Scientist: One target arginine stands out, held by both packing and a salt bridge from the starting nanobody. It belongs to large ribosomal subunit protein bL9 of Halorhodospira halophila.

The target is: MELILLEKVSNLGNLGDRVRVRPGYGRNYLLPYGKAKMATEENIRYFEERRAELEKAAREAEQAAQARLEQLQELTLTIKAKVGEQGKLFGSVGPADIAEAAEQAGVELARREVRMPEGPIRVAGEYDVQVSLYTDVEGTVKVVVEGDAS

The starting binder is: QVQLVESGGGLVQPGGSLRLSCAASGFPFLIYRMNWVRQPPGKGLEWVSDISGIFDNTTYADSVEGRFTIIRDNDKKMVYLQMTSLKTEDTAVYYCARGVSGGGPDPDLGDLDYEGQGTQVTVSS

Here is the predicted structure of the unmutated complex.
């Protein structure tokens, strides 16, 4: 199926690109998520009438996300947690805890922007935690989980 | 800084109508999917409807489809929820929420940004 992109899509194209994709990818992801529209003459005309506004909005969002990523990459987020034997946490440190630590350090970070594909942190130590703030605006933040004296 | 301000709630009889408003500011409104969610008394958040940015593609929870209409005004940065045929089950605090990049229709409630205080809708005879 042939589509026009309404935003940048990783490994596919940029805002305004006309792309040909497998029908399942289009029908189950790009179209429902509002990332693309069928490349009909009517839809292309409607997009072109609003292209400049869309491009400006996308640039502003990407720039804001990049600035926020740079702030996060300059931080080391320290989280104090109760530990038992060998530095094992009584609980865990997950995305919500990291987001809270970032906000306490003065940088906005939402729980959903924190990626922990291997699960929450269960042992005190130093970690590079992945964050995803916008399309192709991804990086890591340094997190130090320290044991609290009990 | 993202701001979402809901208004238009009130007390209405079953079968009645209301139109909720959400004023948005502090972000590039056009490219974000916008949502209505609600919290019935003593219950958790429930997704109601969403609308995409540029082409106004809409989806609805089964419980409100055919009765509620989500509307978007990109020039005024407003989202509306036109509610008709209201039922007592529709009683809730209604929130406007911004979607995120990569979010789809019927999003995980954790993927939405909630910034406003909500607006109370009470459907009672």
């Amino acid at each position: 199926m042939e589509l026009i992109l309404l935003e940048k899509v990783s490994n596919l194209g940029n805002l305004g690109d006309r792309v040909r994709v497998r029908p399942g990818y289009g029908r189950n992801y790009l179209l429902p998520y509002g990332k693309a529209k069928m490349a009909t003459e009517e839809n292309i005309r409607y997009f072109e009438e609003r292209r400049a506004e869309l491009e400006k909005a996308a640039r502003e969002a990407e720039q804001a996300a990049q600035a926020r990523l740079e702030q996060l990459q300059e931080l080391t987020l320290t989280i104090k947690a109760k530990v038992g034997e060998q530095g094992k946490l009584f609980g865990s440190v997950g995305p919500a805890d990291i987001a809270e630590a970032a906000e306490q350090a003065g940088v906005e970070l939402a729980r959903r922007e924190v990626r922990m594909p291997e699960g929450p942190i269960r042992v005190a130590g130093e970690y590079d935690v992945q964050v995803s703030l916008y399309t192709d605006v991804e990086g890591t933040v340094k997190v130090v989980v320290e044991g609290d004296a009990s | 800084q993202v701001q979402l301000v809901e208004s238009g709630g009130g007390l209405v009889q079953p079968g009645g109508s209301l139109r909720l408003s959400c004023a948005a500011s502090g972000f590039p409104f056009l490219i974000y999917r916008m949502n209505w969610v609600r919290q019935p008394p003593g219950k958790g958040l429930e997704w109601v409807s969403d609308i995409s940015g540029i082409f106004d593609n809409t989806t609805y929870a089964d419980s409100v489809e055919g009765r509620f209409t989500i509307i978007r005004d990109n020039d005024k940065k407003m989202v509306y929820l036109q509610m008709t045929s209201l039922k007592t089950e529709d009683t809730a605090v209604y929130y406007c929420a911004r979607g995120v990049s990569g979010g789809g229709p019927d999003p995980d409630l954790g993927d939405l940004d909630y910034e406003g205080q909500g607006t109370q809708v009470t459907v009672s005879s």

Colleague: That is Arg112, numbering each chain sequentially rather than by antibody convention. The binder's CDR3 loop meets it, while CDR1 lies along a target helix and CDR2 sits against target Leu6 and Tyr46. All structures and outcomes here are predictions and may be mistaken. Each design is compared with the template, the best so far.

Scientist: Is binding up, down or flat after p.Leu30Asp/p.Val100Trp?

Colleague: Far down, by prediction. Binder Leu30 rests on target Glu53 and Leu54, and Val100 on target Arg112, but the mutant has no reliable placement. The new charge or the added bulk could be responsible. The template stays.

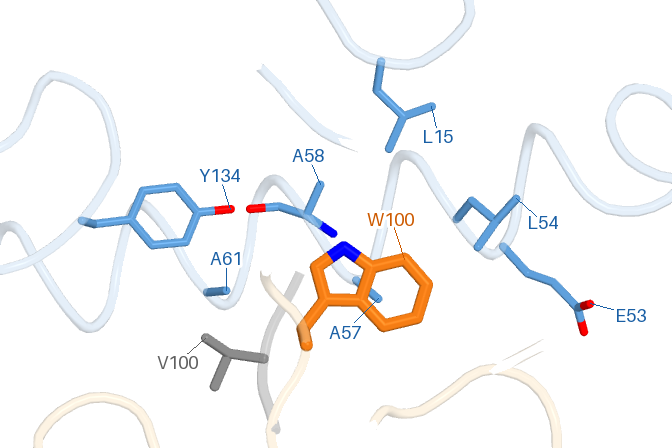
Position of p.Val100Trp, old binder overlaid on the new pose, with the old side chain gray, the new orange and target residues, including Leu54, Ala57 and Tyr134, blue. In every panel, a dashed line is a polar contact in that particular model; some don't hold up in repeat predictions, and the text doesn't count them.

Scientist: I'm deciding whether to order p.Ile31Val. Does it bind better or worse?

Colleague: Better; predicted binding improves, making this the template. Isoleucine touches target Ala57, whereas valine also reaches Ala58. The smaller side chain may let CDR1 settle against this alanine-rich helix.

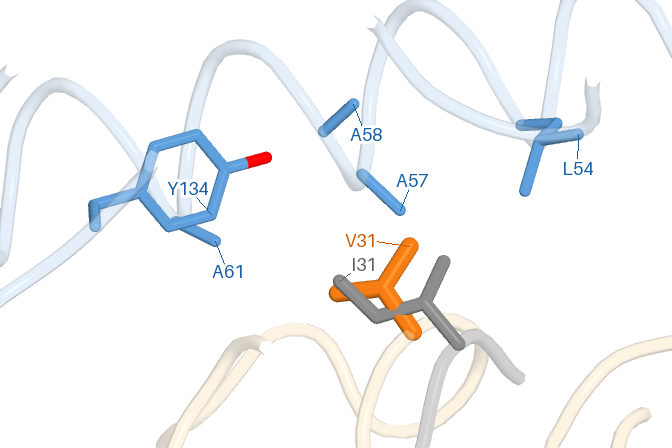
Mutation p.Ile31Val with target Leu54, Ala57, Ala58, Ala61 and Tyr134.

Scientist: How does p.Pro28Asp affect the thermodynamic favourability of binding?

Colleague: It is predicted to fall sharply. Proline lies against target Ala57, Glu60 and Ala61; with aspartate, the binder's position becomes uncertain. A carboxylate probably suits those methyl groups and the neighbouring acid poorly.

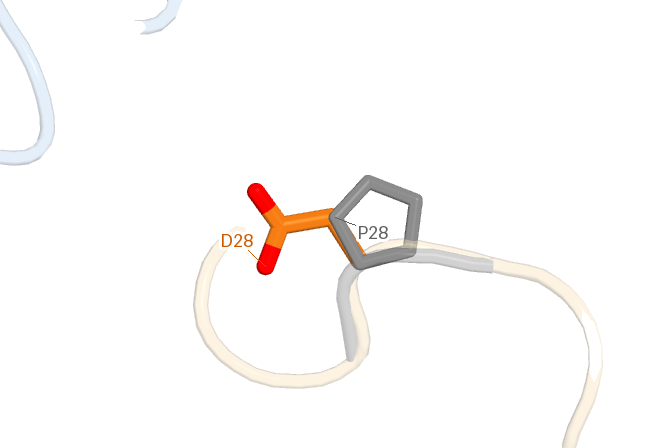
Mutation p.Pro28Asp, with the old binder overlaid on the new pose.

Scientist: Evaluate p.Asn57Asp/p.Ser101Ile: better binder, worse or equivalent?

Colleague: A better predicted binder, and the new template. In CDR2, Asn57 hydrogen-bonds to target Lys37 and the Leu31 backbone; aspartate instead makes a salt bridge with that lysine. In CDR3, isoleucine keeps serine's contact with target Tyr134 and offers the ring more nonpolar surface. Either mutation could supply the gain.

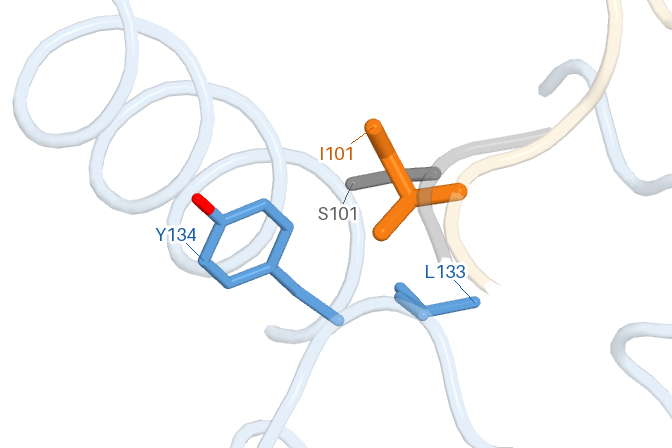
Mutation p.Ser101Ile beside target Leu133 and Tyr134.

Scientist: Up, down or flat with p.Pro28Lys?

Colleague: Predicted binding is down. Lysine keeps proline's helix contacts and adds a salt bridge to target Glu60, but binder Val100 and Gly102 lose hold of target Arg112. Since both charges fare badly here, proline's rigidity may be what matters.

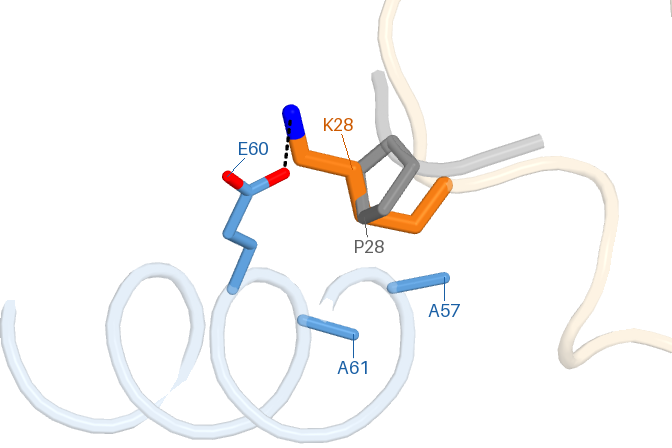
Mutation p.Pro28Lys beside target Ala57, Glu60 and Ala61.

Scientist: If I order p.Ile54Leu/p.Gly103Pro, should I expect better or worse binding?

Colleague: Worse; modelled binding drops. Binder residue 54 trades target Leu6 for packing against Tyr46 and Phe47, and proline leans on target Tyr33, which glycine only grazes. However, binder Arg33 loses its hydrogen bonds to the target backbone at Pro32 and Tyr33. This design cannot separate the mutations, and neither is kept.

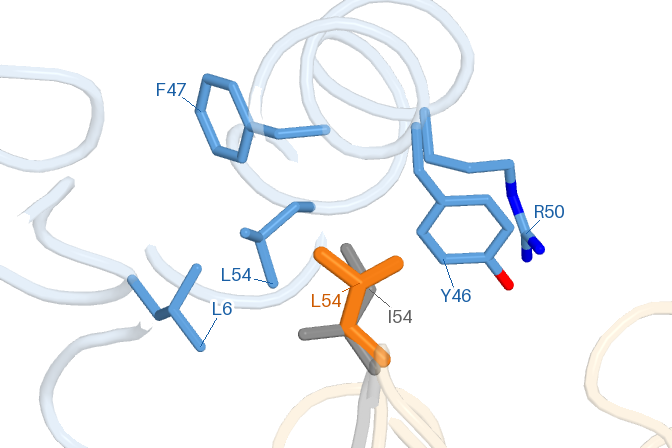
Mutation p.Ile54Leu among target Leu6, Tyr46, Phe47, Arg50 and Leu54.

Scientist: What does p.Val100Leu do to the favourability of binding?

Colleague: It is essentially unaffected in the prediction, so valine stays. Leucine extends beyond target Arg112 to Ala110 and Glu113, while binder Ile54 loses packing, perhaps cancelling the benefit.

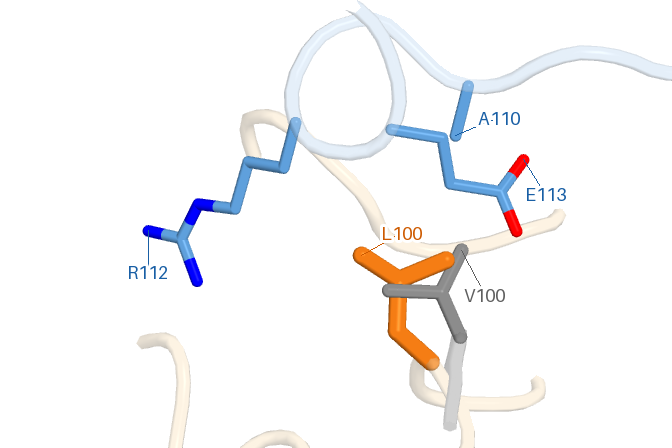
Mutation p.Val100Leu beside target Ala110, Arg112 and Glu113.

Scientist: Is p.Gly104Pro a better, worse or equivalent binder?

Colleague: Slightly better, as computed, and it becomes the template. Glycine hardly reaches target Tyr33, whereas proline rests against it. Its ring supplies nonpolar surface and may also steady this glycine-rich part of CDR3.

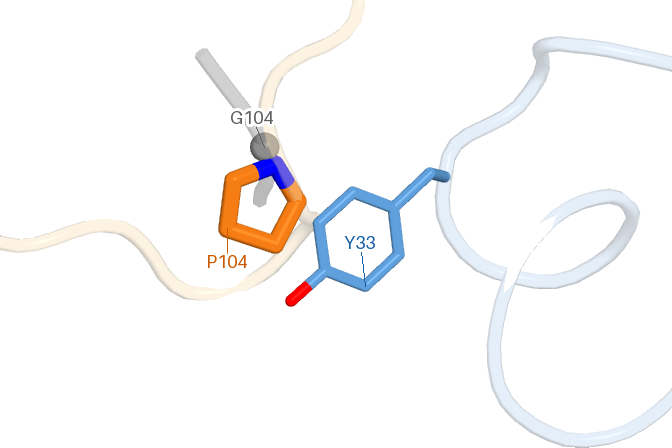
Mutation p.Gly104Pro beside target Tyr33.

Scientist: Which way does binding move after p.Gly103Ala/p.Pro104Ala?

Colleague: Down, in the prediction. Binder residue 104 still contacts target Tyr33, while 103 goes from brushing that ring to brushing target Lys35. Binder Asp111 loses its salt bridge to target Arg111. Either mutation might reshape the loop.

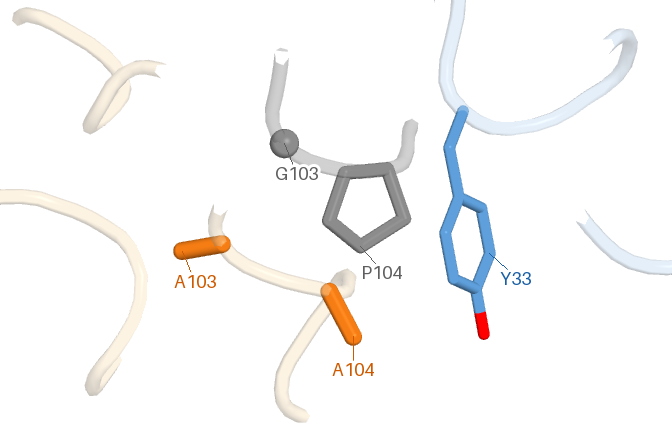
Mutations p.Gly103Ala/p.Pro104Ala near target Tyr33, with the old binder overlaid on the new pose.

Scientist: I'm considering ordering p.Ile54Leu/p.Val100Ile. Better or worse than the template?

Colleague: Slightly better; predicted binding improves and both carry forward. Leucine exchanges target Leu6 and Leu54 for packing against aromatic Tyr46 and Phe47. Isoleucine, like valine, lies against target Arg112, and binder Asp75 gains a salt bridge to target Arg50. This casts suspicion on p.Gly103Pro in the earlier pairing, though leucine's own effect is not isolated.

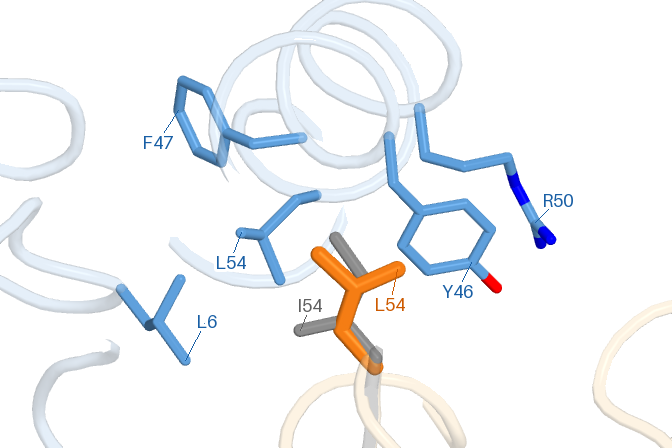
Mutation p.Ile54Leu with target Leu6, Tyr46, Phe47, Arg50 and Leu54.

Scientist: How does the favourability of binding respond to p.Asp56Ser?

Colleague: It is predicted to rise slightly, so serine joins the template. Neither residue holds a lasting target contact at this CDR2 position, leaving the gain unexplained.

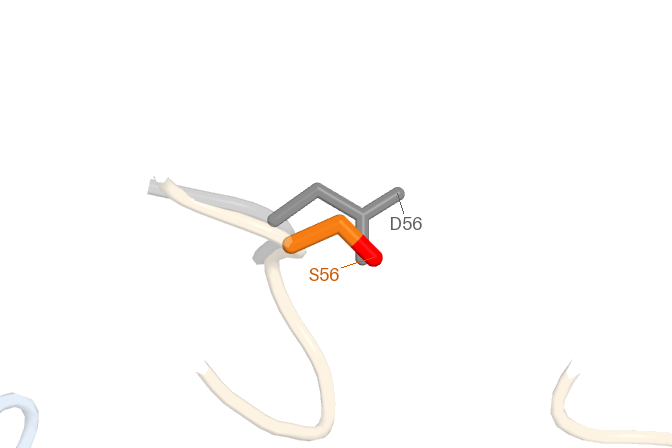
Close-up of p.Asp56Ser.

Scientist: Evaluate p.Ser52Thr/p.Pro107Gly: better, worse or equivalent?

Colleague: Equivalent, by prediction, so the template stands. Neither original residue steadily contacts the target, nor does the new CDR3 glycine, and the CDR2 threonine merely skims target Gly34. Binder Asp108 gains salt bridges to target Arg111 and Arg112 without evident benefit.

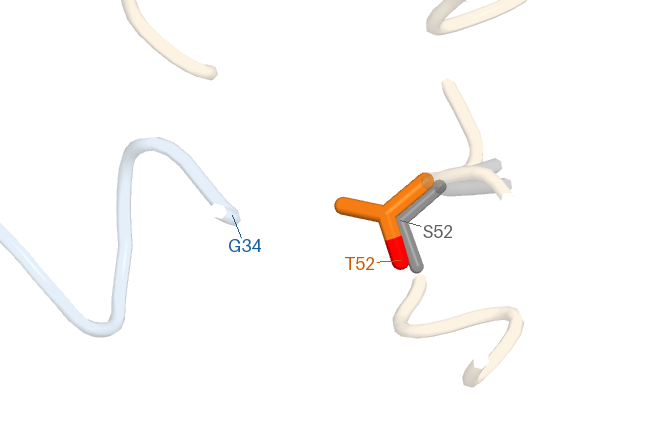
Mutation p.Ser52Thr beside target Gly34.

Scientist: Binding after p.Pro104Met: up, down or flat?

Colleague: Down, as modelled. Methionine touches target Tyr33 and Arg112 just as proline does, but binder Arg33 and Gly102 lose their hydrogen bonds to the target. Giving up proline's constraint may have a cost that methionine doesn't repay.

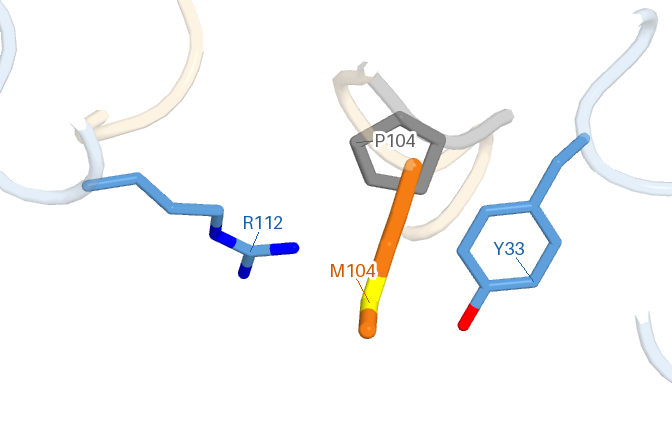
Mutation p.Pro104Met beside target Tyr33 and Arg112.

Scientist: Before I order p.Asp111Trp, does it bind better or worse?

Colleague: Worse; expected binding drops. This CDR3 aspartate both touches target Arg112 and pairs with its charge. Tryptophan keeps only the packing, and binder Ile100 and Pro104 lose contact with that arginine, which suggests crowding as well as lost attraction.

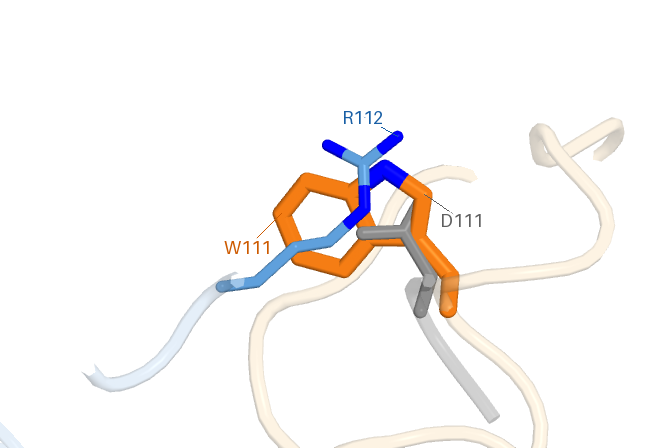
Mutation p.Asp111Trp beside target Arg112.

Scientist: Does p.Pro104Glu alter how favourable binding is?

Colleague: The prediction is about unchanged, and proline stays. Glutamate keeps the packing with target Tyr33, hydrogen-bonds to it, and replaces packing against target Arg112 with a salt bridge. These may offset the hydrogen bonds lost by binder Arg33 and Gly102.

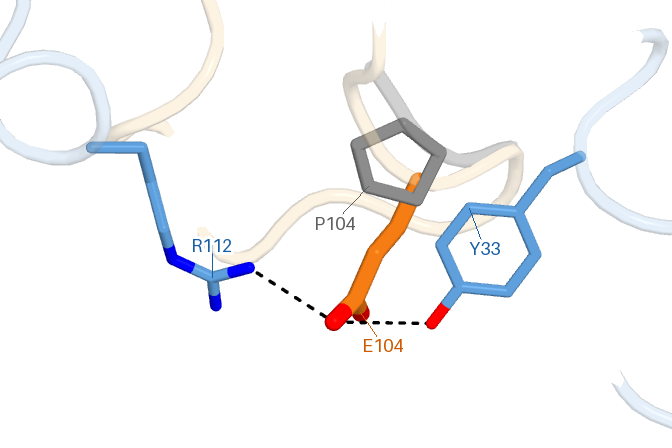
Mutation p.Pro104Glu with target Tyr33 and Arg112.

Scientist: And p.Pro104Tyr: better binder, worse or equivalent?

Colleague: Predicted to be equivalent, so it is not adopted. Tyrosine covers target Pro32 and Tyr33 but leaves Arg112, which binder Asp106 picks up. Binder Arg33 again loses its hydrogen bonds, so that loss alone cannot explain methionine's result; new contacts may compensate here.

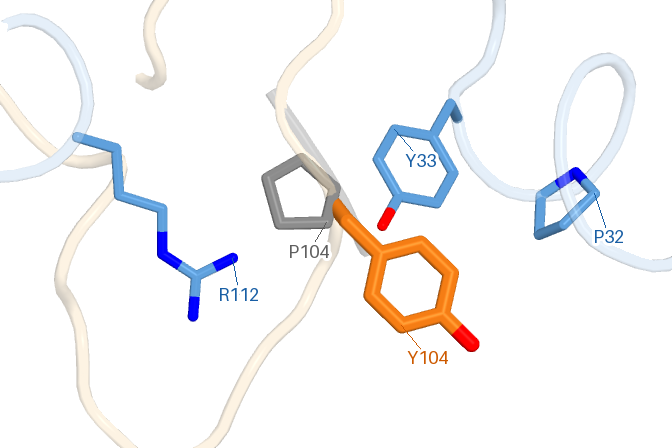
Mutation p.Pro104Tyr with target Pro32, Tyr33 and Arg112.

Scientist: Which design is best overall?

Colleague: The one carrying p.Ile31Val/p.Ile54Leu/p.Asp56Ser/p.Asn57Asp/p.Val100Ile/p.Ser101Ile/p.Gly104Pro. It is predicted to bind far better than the start, with a confidently modelled interface.

Its sequence is: QVQLVESGGGLVQPGGSLRLSCAASGFPFLVYRMNWVRQPPGKGLEWVSDISGLFSDTTYADSVEGRFTIIRDNDKKMVYLQMTSLKTEDTAVYYCARGIIGGPPDPDLGDLDYEGQGTQVTVSS

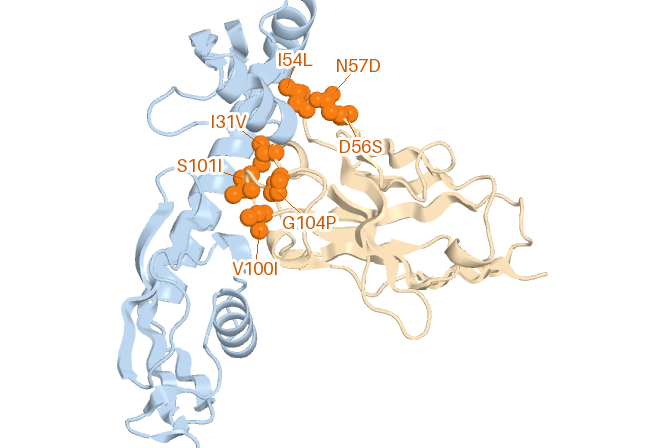
The final complex, target pale blue and binder pale orange, with side chains that differ from the start as orange spheres.

Scientist: So what does this target want from a binder?

Colleague: The predictions favour nonpolar residues along the target helix from Glu53 to Ala61: binder Pro28, Leu30 and a compact Val31. In CDR2, they favour hydrophobic Leu54 and Phe55 around target Tyr46, an acid at 57 facing target Lys37 and, slightly, serine over aspartate at 56.

In CDR3, they favour Ile101 against target Tyr134, prolines at 104 and 105 against target Tyr33, and an aliphatic residue at 100 with Asp111 around target Arg112. Glutamate and tyrosine are tolerated at 104, and binder Arg33 holds the nearby target backbone. The gains at binder positions 54, 57, 100 and 101 come from paired mutations, so individual credit is uncertain.

The predictions argue against charge at binder position 28, methionine at 104 and tryptophan at 111. Less certainly, they disfavour aspartate at 30, tryptophan at 100 and replacing Gly103. An added salt bridge is no guarantee of better predicted binding when contacts elsewhere give way.